The target is the (S)-ureidoglycine aminohydrolase cupin domain-containing protein.

Target sequence: MTTLASGIKLDSSPSEAELKSLGVTSWPTWGCEASNFPWSYSSTETAYVLKGRVIVTPDGGEPVEVKAGDLVTFPAGMSCTWDVKEAVHKHYKFH

Starting minibinder sequence: QKYVEMSVRLTDKDGKTIRVYDSAPADHPFGKRVLRVMRKLSKNGKPTLTREELLKHFGDIKDVFHLEGGGIEIYEFELTEESQKLLQ

Co-folded model of the target and the binder:
Amino acid sequence: MTTLASGIKLDSSPSEAELKSLGVTSWPTWGCEASNFPWSYSSTETAYVLKGRVIVTPDGGEPVEVKAGDLVTFPAGMSCTWDVKEAVHKHYKFH
Amino acid sequence: QKYVEMSVRLTDKDGKTIRVYDSAPADHPFGKRVLRVMRKLSKNGKPTLTREELLKHFGDIKDVFHLEGGGIEIYEFELTEESQKLLQ
């Protein structure tokens, strides 16, 4: 797992044991079609991506690719742009 | 297991639709909250919420519905037809 300068944490190959420990399959799911929209996080989000691919670009920061199989955490207080390249579907939890 | 399934339609200034989808187990706190709110509002026979209703009843969890960050002039919230059966 890697923590980026923006505070985004990204793990491109989370273990099944980690996912079970977190209880990911009991979390709500969210998805959207290919699209582009601005977003700001009021709360920290942890998400496990089931399908799709999105480029998340923090304001003033470097773009981050998030795709199927990734476990990602978006920090509270971050403003960004979501550029959904392939329709995305994920489990998510806000802290 | 039963799920509460819904969609939220976001429409930008140019009229482009961005449709997001959400689901939760009906016994999950989020699922229970959605059902509680929709039962309250469905006394008027509405399975669909306007942006004003979403902000009124879900403004404290607006991250979940992208109510403020989408650059959108119009928001709509709809339960799926299957999930409307849970409003009984």

Every structure and binding effect described here is a computer prediction, not a measurement.

## Step 1: Pro25

The first swap changes binder proline 25 to tyrosine in strand 2, where the proline only grazes target Ser26. The variant is predicted to bind far worse and is dropped. It cannot be placed reliably on the target, so the proline may matter for shaping the binder's backbone.

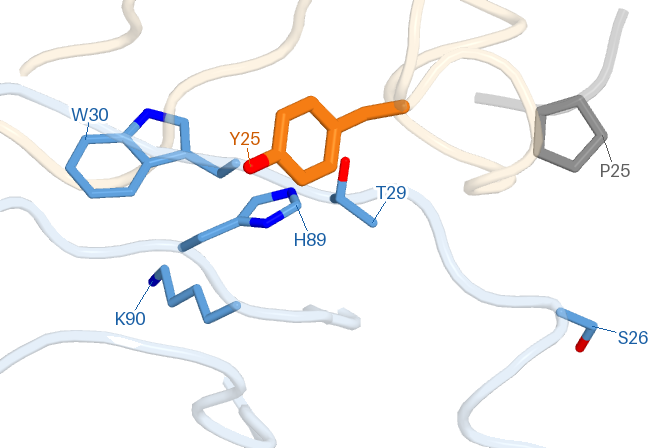
Proline 25 (gray) to tyrosine (orange), overlaid on the earlier pose, with target Ser26, Thr29 and Trp30 in blue. Here and below, any dashes link polar atoms that lie close in one sampled model; the description keeps to bonds found in a majority of the models.

## Step 2: Val20, Ser23 and Glu82

This step changes binder valine 20 to isoleucine, serine 23 to threonine and glutamate 82 to lysine. Val20 rests on target Cys32, Ser23 hydrogen-bonds to target Thr29, and Glu82 has no lasting contact. Predicted binding is about the same, so the starting design remains the incumbent. Ile20 also reaches target Trp30, but the two conservative strand swaps otherwise preserve their contacts, and Lys82 stays unengaged.

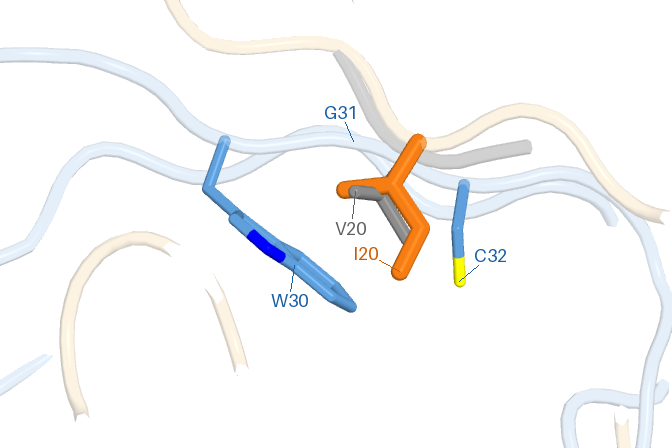
Valine 20 to isoleucine, beside target Trp30, Gly31 and Cys32.

## Step 3: Pro25

Changing binder proline 25 to serine puts a small residue at the light contact with target Ser26. This is expected to hurt badly and is discarded. Again no reliable pose emerges. Since large and small replacements fare alike, losing proline's rigidity is the likely cause.

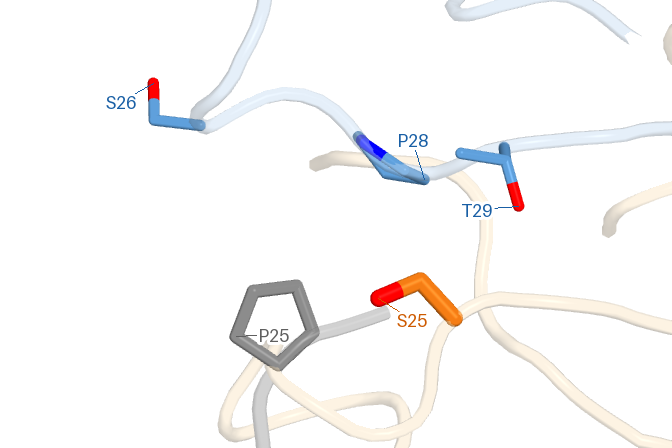
Proline 25 to serine, overlaid on the earlier pose near target Ser26, Pro28 and Thr29.

## Step 4: Tyr21

The swap is binder tyrosine 21 to arginine, at a residue whose backbone pairs with that of target Gly31. It is predicted to boost binding, and the variant becomes the incumbent. The backbone bond is unchanged and does not explain the gain, though attraction to nearby target Glu33 may contribute.

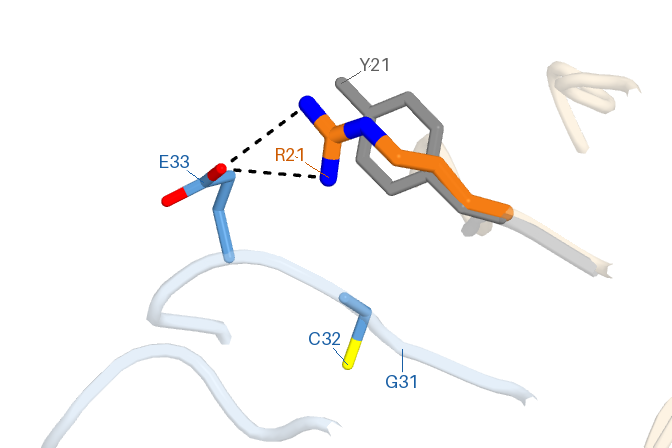
Tyrosine 21 to arginine, with target Gly31, Cys32 and Glu33.

## Step 5: Gly69

This step changes glycine 69 to proline, where a binder loop brushes target Pro38 and Ser40. It is predicted to diminish binding, so the incumbent stays. Pro69 holds no stable contact, although binder Ile18 gains one with target Ser35. Proline may prevent a loop shape that glycine allows.

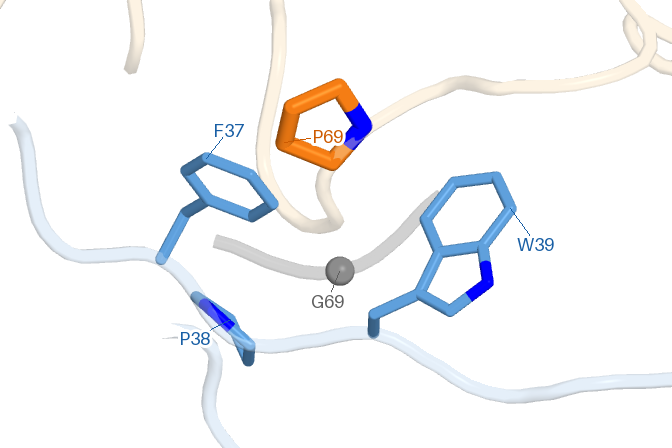
Glycine 69 to proline near target Phe37, Pro38 and Trp39, with the old binder overlaid on the new pose.

## Step 6: Asp22, Asp63 and Glu68

Three binder swaps come together: aspartate 22 to phenylalanine, aspartate 63 to glutamate and glutamate 68 to glycine. Asp22 lies against target Tyr92 and hydrogen-bonds to it, Asp63 grazes target Ser42 and Phe94, and Glu68 skims target Trp39 and Ser40. The combination is predicted to bind much worse and is dropped.

Phe22 meets target Trp30, Glu63 bonds to target Ser42 and Ser43, and Gly68 only brushes target Trp39, while binder Ile18 leaves target Phe37. No single swap can be blamed.

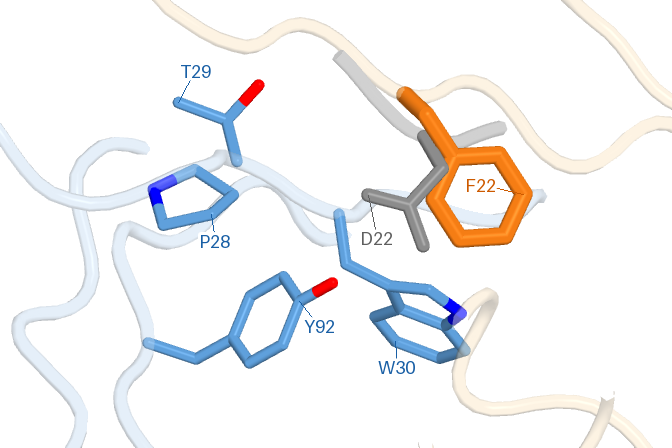
Aspartate 22 to phenylalanine, with target Pro28, Trp30 and Tyr92.

## Step 7: Asp22

Binder aspartate 22 to phenylalanine is now tried alone, replacing the hydrogen-bond partner of target Tyr92. The swap is expected to help and is carried forward. Phe22 sits against target Trp30 and Tyr92, while binder His66 gains a hydrogen bond to target Trp39 and binder Val20 leaves target Cys32. An aromatic ring probably suits this aromatic patch better than a charge does. The loss in step 6 therefore seems to involve its other swaps.

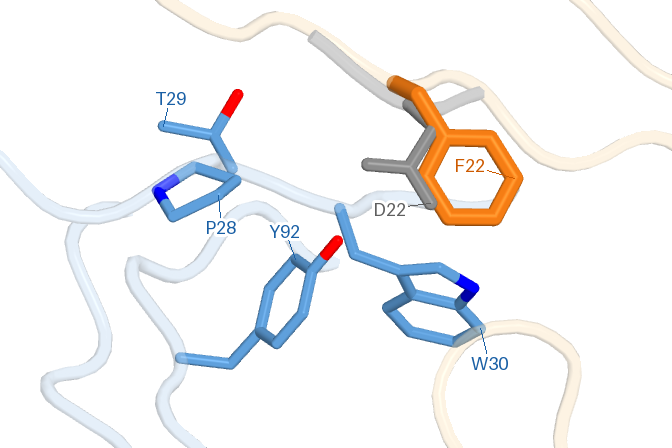
Aspartate 22 to phenylalanine, beside target Thr29, Trp30 and Tyr92.

## Step 8: Phe65

In binder helix 3, phenylalanine 65 to glutamine replaces a residue with no persistent target contact. This is predicted to diminish binding sharply and is not kept. Gln65 is also unengaged. Contacts appear elsewhere, but binder Asp63 loses target Ser42, Ser43 and Phe94, suggesting that in this background the helix shifts without enough compensation.

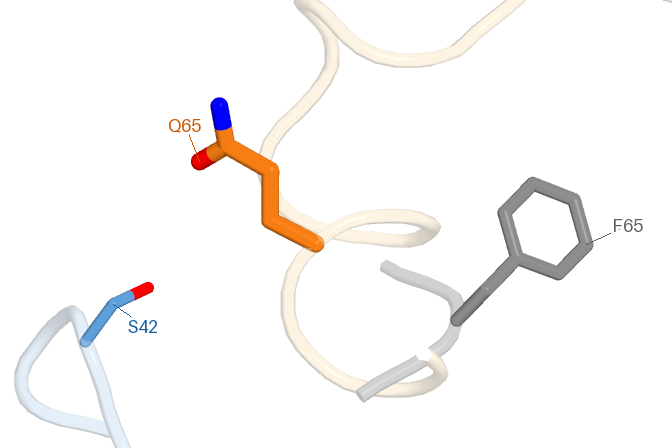
Phenylalanine 65 to glutamine near target Ser42, with the old binder overlaid on the new pose.

## Step 9: Ala24

Changing binder alanine 24 to isoleucine enlarges a side chain that rests on target Pro28. The variant is predicted to bind far worse, and the incumbent stands. Ile24 still meets that proline, and binder His66 adds contact with target Trp30. The contacts do not explain the loss, though crowding is possible.

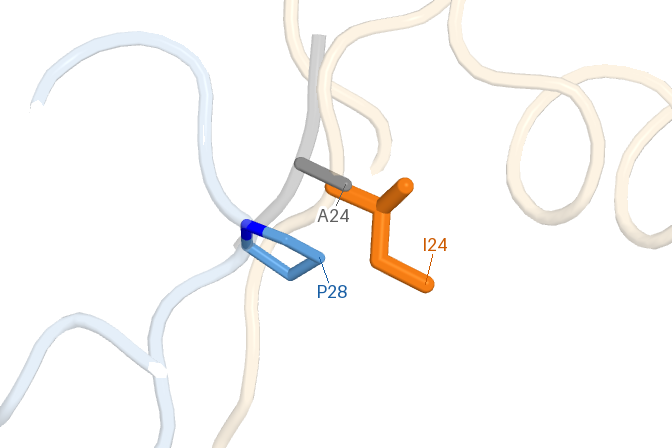
Alanine 24 to isoleucine, next to target Pro28.

## Step 10: Ile18, Ser23 and Phe30

This step changes binder isoleucine 18 to valine, serine 23 to aspartate and phenylalanine 30 to glutamine. The old residues contact target Phe37, Thr29 and Pro28, respectively. Together the swaps are expected to hurt greatly, and none is kept. Each position retains its partner and some contacts are added, but binder Phe22 loses target Trp30. That may matter, although the swaps' effects cannot be separated.

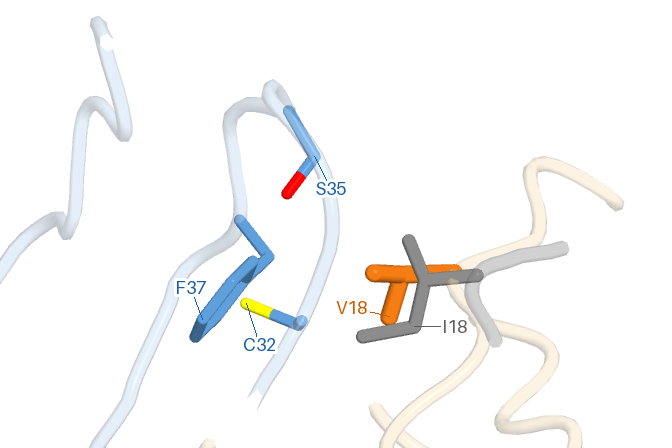
Isoleucine 18 to valine, with target Cys32, Ser35 and Phe37.

## Step 11: Ala24

Binder alanine 24 to phenylalanine puts a ring where a methyl group meets target Pro28. It is predicted to diminish binding greatly and is dropped. Phe24 keeps that contact, but binder His28 loses it, and binder His66 loses its bond to target Trp39. Together with step 9, this suggests there is little room here.

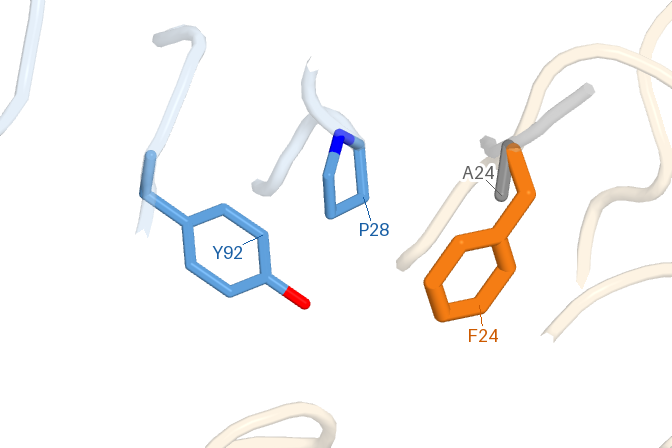
Alanine 24 to phenylalanine, near target Pro28 and Tyr92.

## Step 12: Asp63

The swap is binder aspartate 63 to isoleucine. In the incumbent, the aspartate hydrogen-bonds to target Ser42 and Ser43 and leans on target Phe94. The variant is predicted to bind much worse and is discarded. No dependable bound arrangement is found, plausibly because a branched hydrocarbon cannot supply those hydrogen bonds.

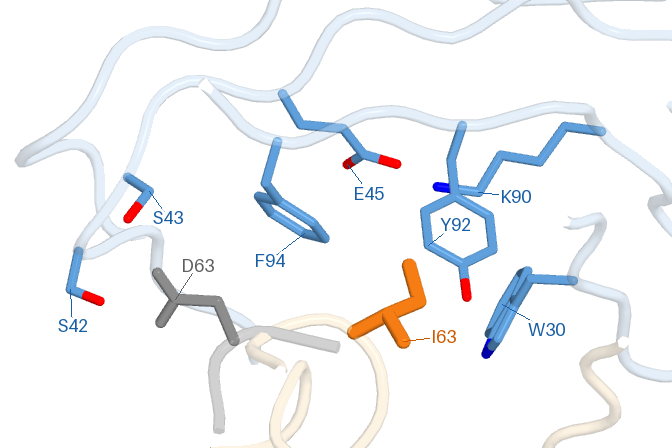
Aspartate 63 to isoleucine, overlaid on the earlier pose near target Ser42, Ser43 and Phe94.

## Step 13: Gly69

This step changes binder glycine 69 to valine, where the backbone now hydrogen-bonds to target Ser40. It is expected to hurt severely, so glycine stays. Val69 trades that bond for contact with target Phe37 and Trp39. As in step 5, the loop seems to need glycine's backbone freedom.

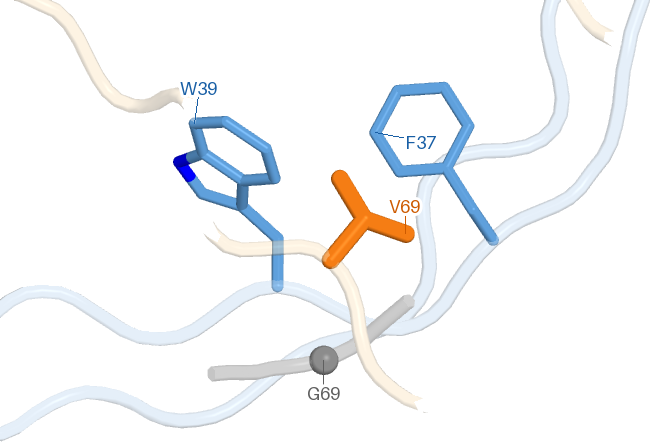
Glycine 69 to valine near target Phe37 and Trp39, with the old binder overlaid on the new pose.

## Step 14: Ile18, Val20 and Ala24

The binder swaps are isoleucine 18 to glutamate, valine 20 to leucine and alanine 24 to isoleucine. The old side chains touch target Phe37, Trp30 and Pro28, respectively. The variant is predicted to bind far worse and is dropped. Its placement on the target is uncertain. Ile24 is already unfavorable alone, and a charge beside target Phe37 may add to the cost.

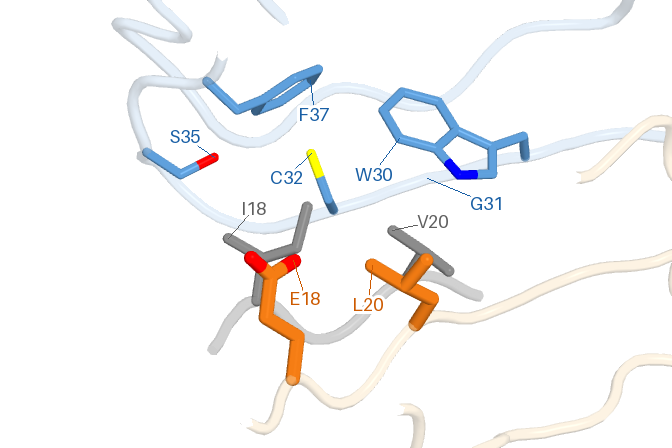
Valine 20 to leucine and isoleucine 18 to glutamate, with target Trp30, Cys32 and Phe37.

## Step 15: Asp63

Binder aspartate 63 to proline replaces the partner of target Ser42, Ser43 and Phe94. The swap is predicted to diminish binding steeply, and the incumbent holds. Pro63 keeps only the Phe94 contact, and binder His66 loses its bond to target Trp39. Lost hydrogen bonding probably contributes, and proline may also distort the helix.

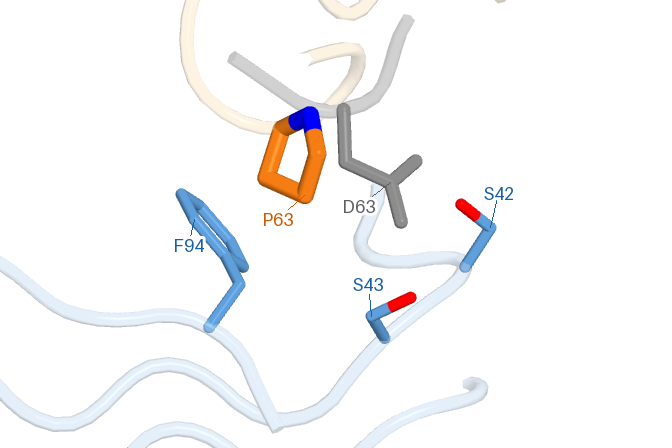
Aspartate 63 to proline, beside target Ser42, Ser43 and Phe94.

## Step 16: Arg21, Phe65 and Gly70

This step changes binder arginine 21 to tyrosine, phenylalanine 65 to glutamine and glycine 70 to proline. Arg21 has a backbone bond to target Gly31 and a salt bridge to target Glu33, Phe65 has no stable contact, and Gly70 grazes target Pro38. The combination is predicted to bind better and becomes the incumbent.

Tyr21 keeps only the backbone bond, and Pro70 settles against target Pro38. Gln65 bonds through its backbone to target Trp39 and takes over target Ser42, Ser43 and Phe94 from binder Asp63. Binder Lys62 engages target Phe94 and His95. Since Gln65 alone is strongly unfavorable, context matters. Pro70 may set the loop so that the glutamine can reach its partners, but no variant isolates this.

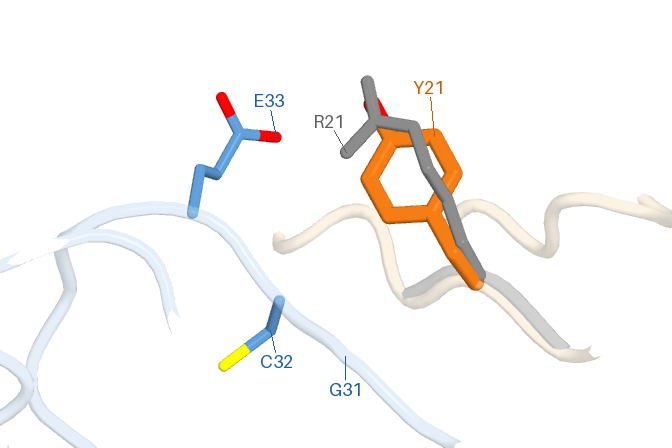
Arginine 21 to tyrosine, with target Gly31, Cys32 and Glu33.

## Step 17: Asp63

Binder aspartate 63 to glutamate lengthens a side chain that now touches and hydrogen-bonds to target Tyr92. The swap is expected to hurt badly and is not kept. The variant has no trustworthy pose. Because the charge is unchanged, side-chain length is the likely problem.

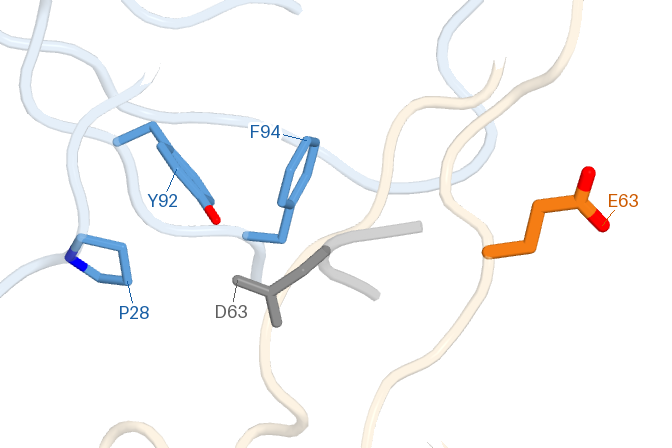
Aspartate 63 to glutamate, overlaid on the earlier pose near target Pro28, Tyr92 and Phe94.

## What the predictions favor

The best design comes from step 16 and is predicted to bind far better than the start, with a confidently modelled interface. It carries aspartate 22 to phenylalanine, phenylalanine 65 to glutamine and glycine 70 to proline.

Final sequence: QKYVEMSVRLTDKDGKTIRVYFSAPADHPFGKRVLRVMRKLSKNGKPTLTREELLKHFGDIKDVQHLEGPGIEIYEFELTEESQKLLQ

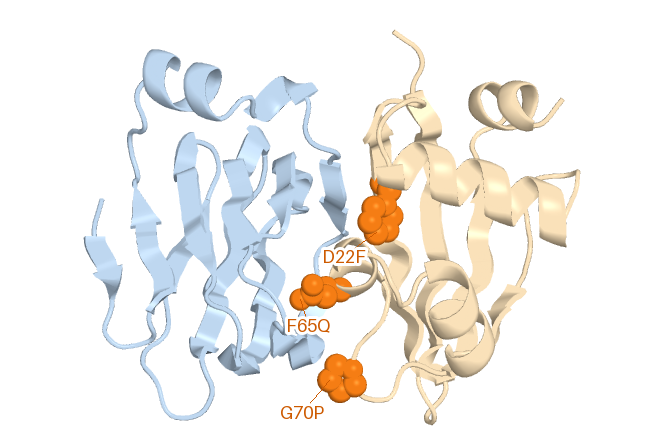
The final complex, with the target pale blue, the binder pale orange and side chains that differ from the start as orange spheres.

The predictions favor a binder strand whose backbone pairs with target Gly31 and Thr29 through positions 21 and 23. Along it, hydrophobic Ile18 and Val20 cover target Phe37 and Trp30, an aromatic ring at 22 meets target Trp30 and Tyr92, and a small alanine at 24 fits against target Pro28.

On binder helix 3, they favor a short aspartate at 63 beside target Tyr92. Binder His66, never varied, lies among target Trp30, Tyr92 and Phe94 and hydrogen-bonds to target Glu45 and Lys90. Glutamine at 65 supplies hydrogen bonds to target Ser42 and Ser43, but is favored only in the variant that also has binder Pro70 and Tyr21.

The binder changes to avoid are bulk at 24, glutamate or nonpolar residues at 63, glutamine at 65 on its own, and replacement of Pro25 or Gly69, which seem to matter for backbone shape despite their modest contacts.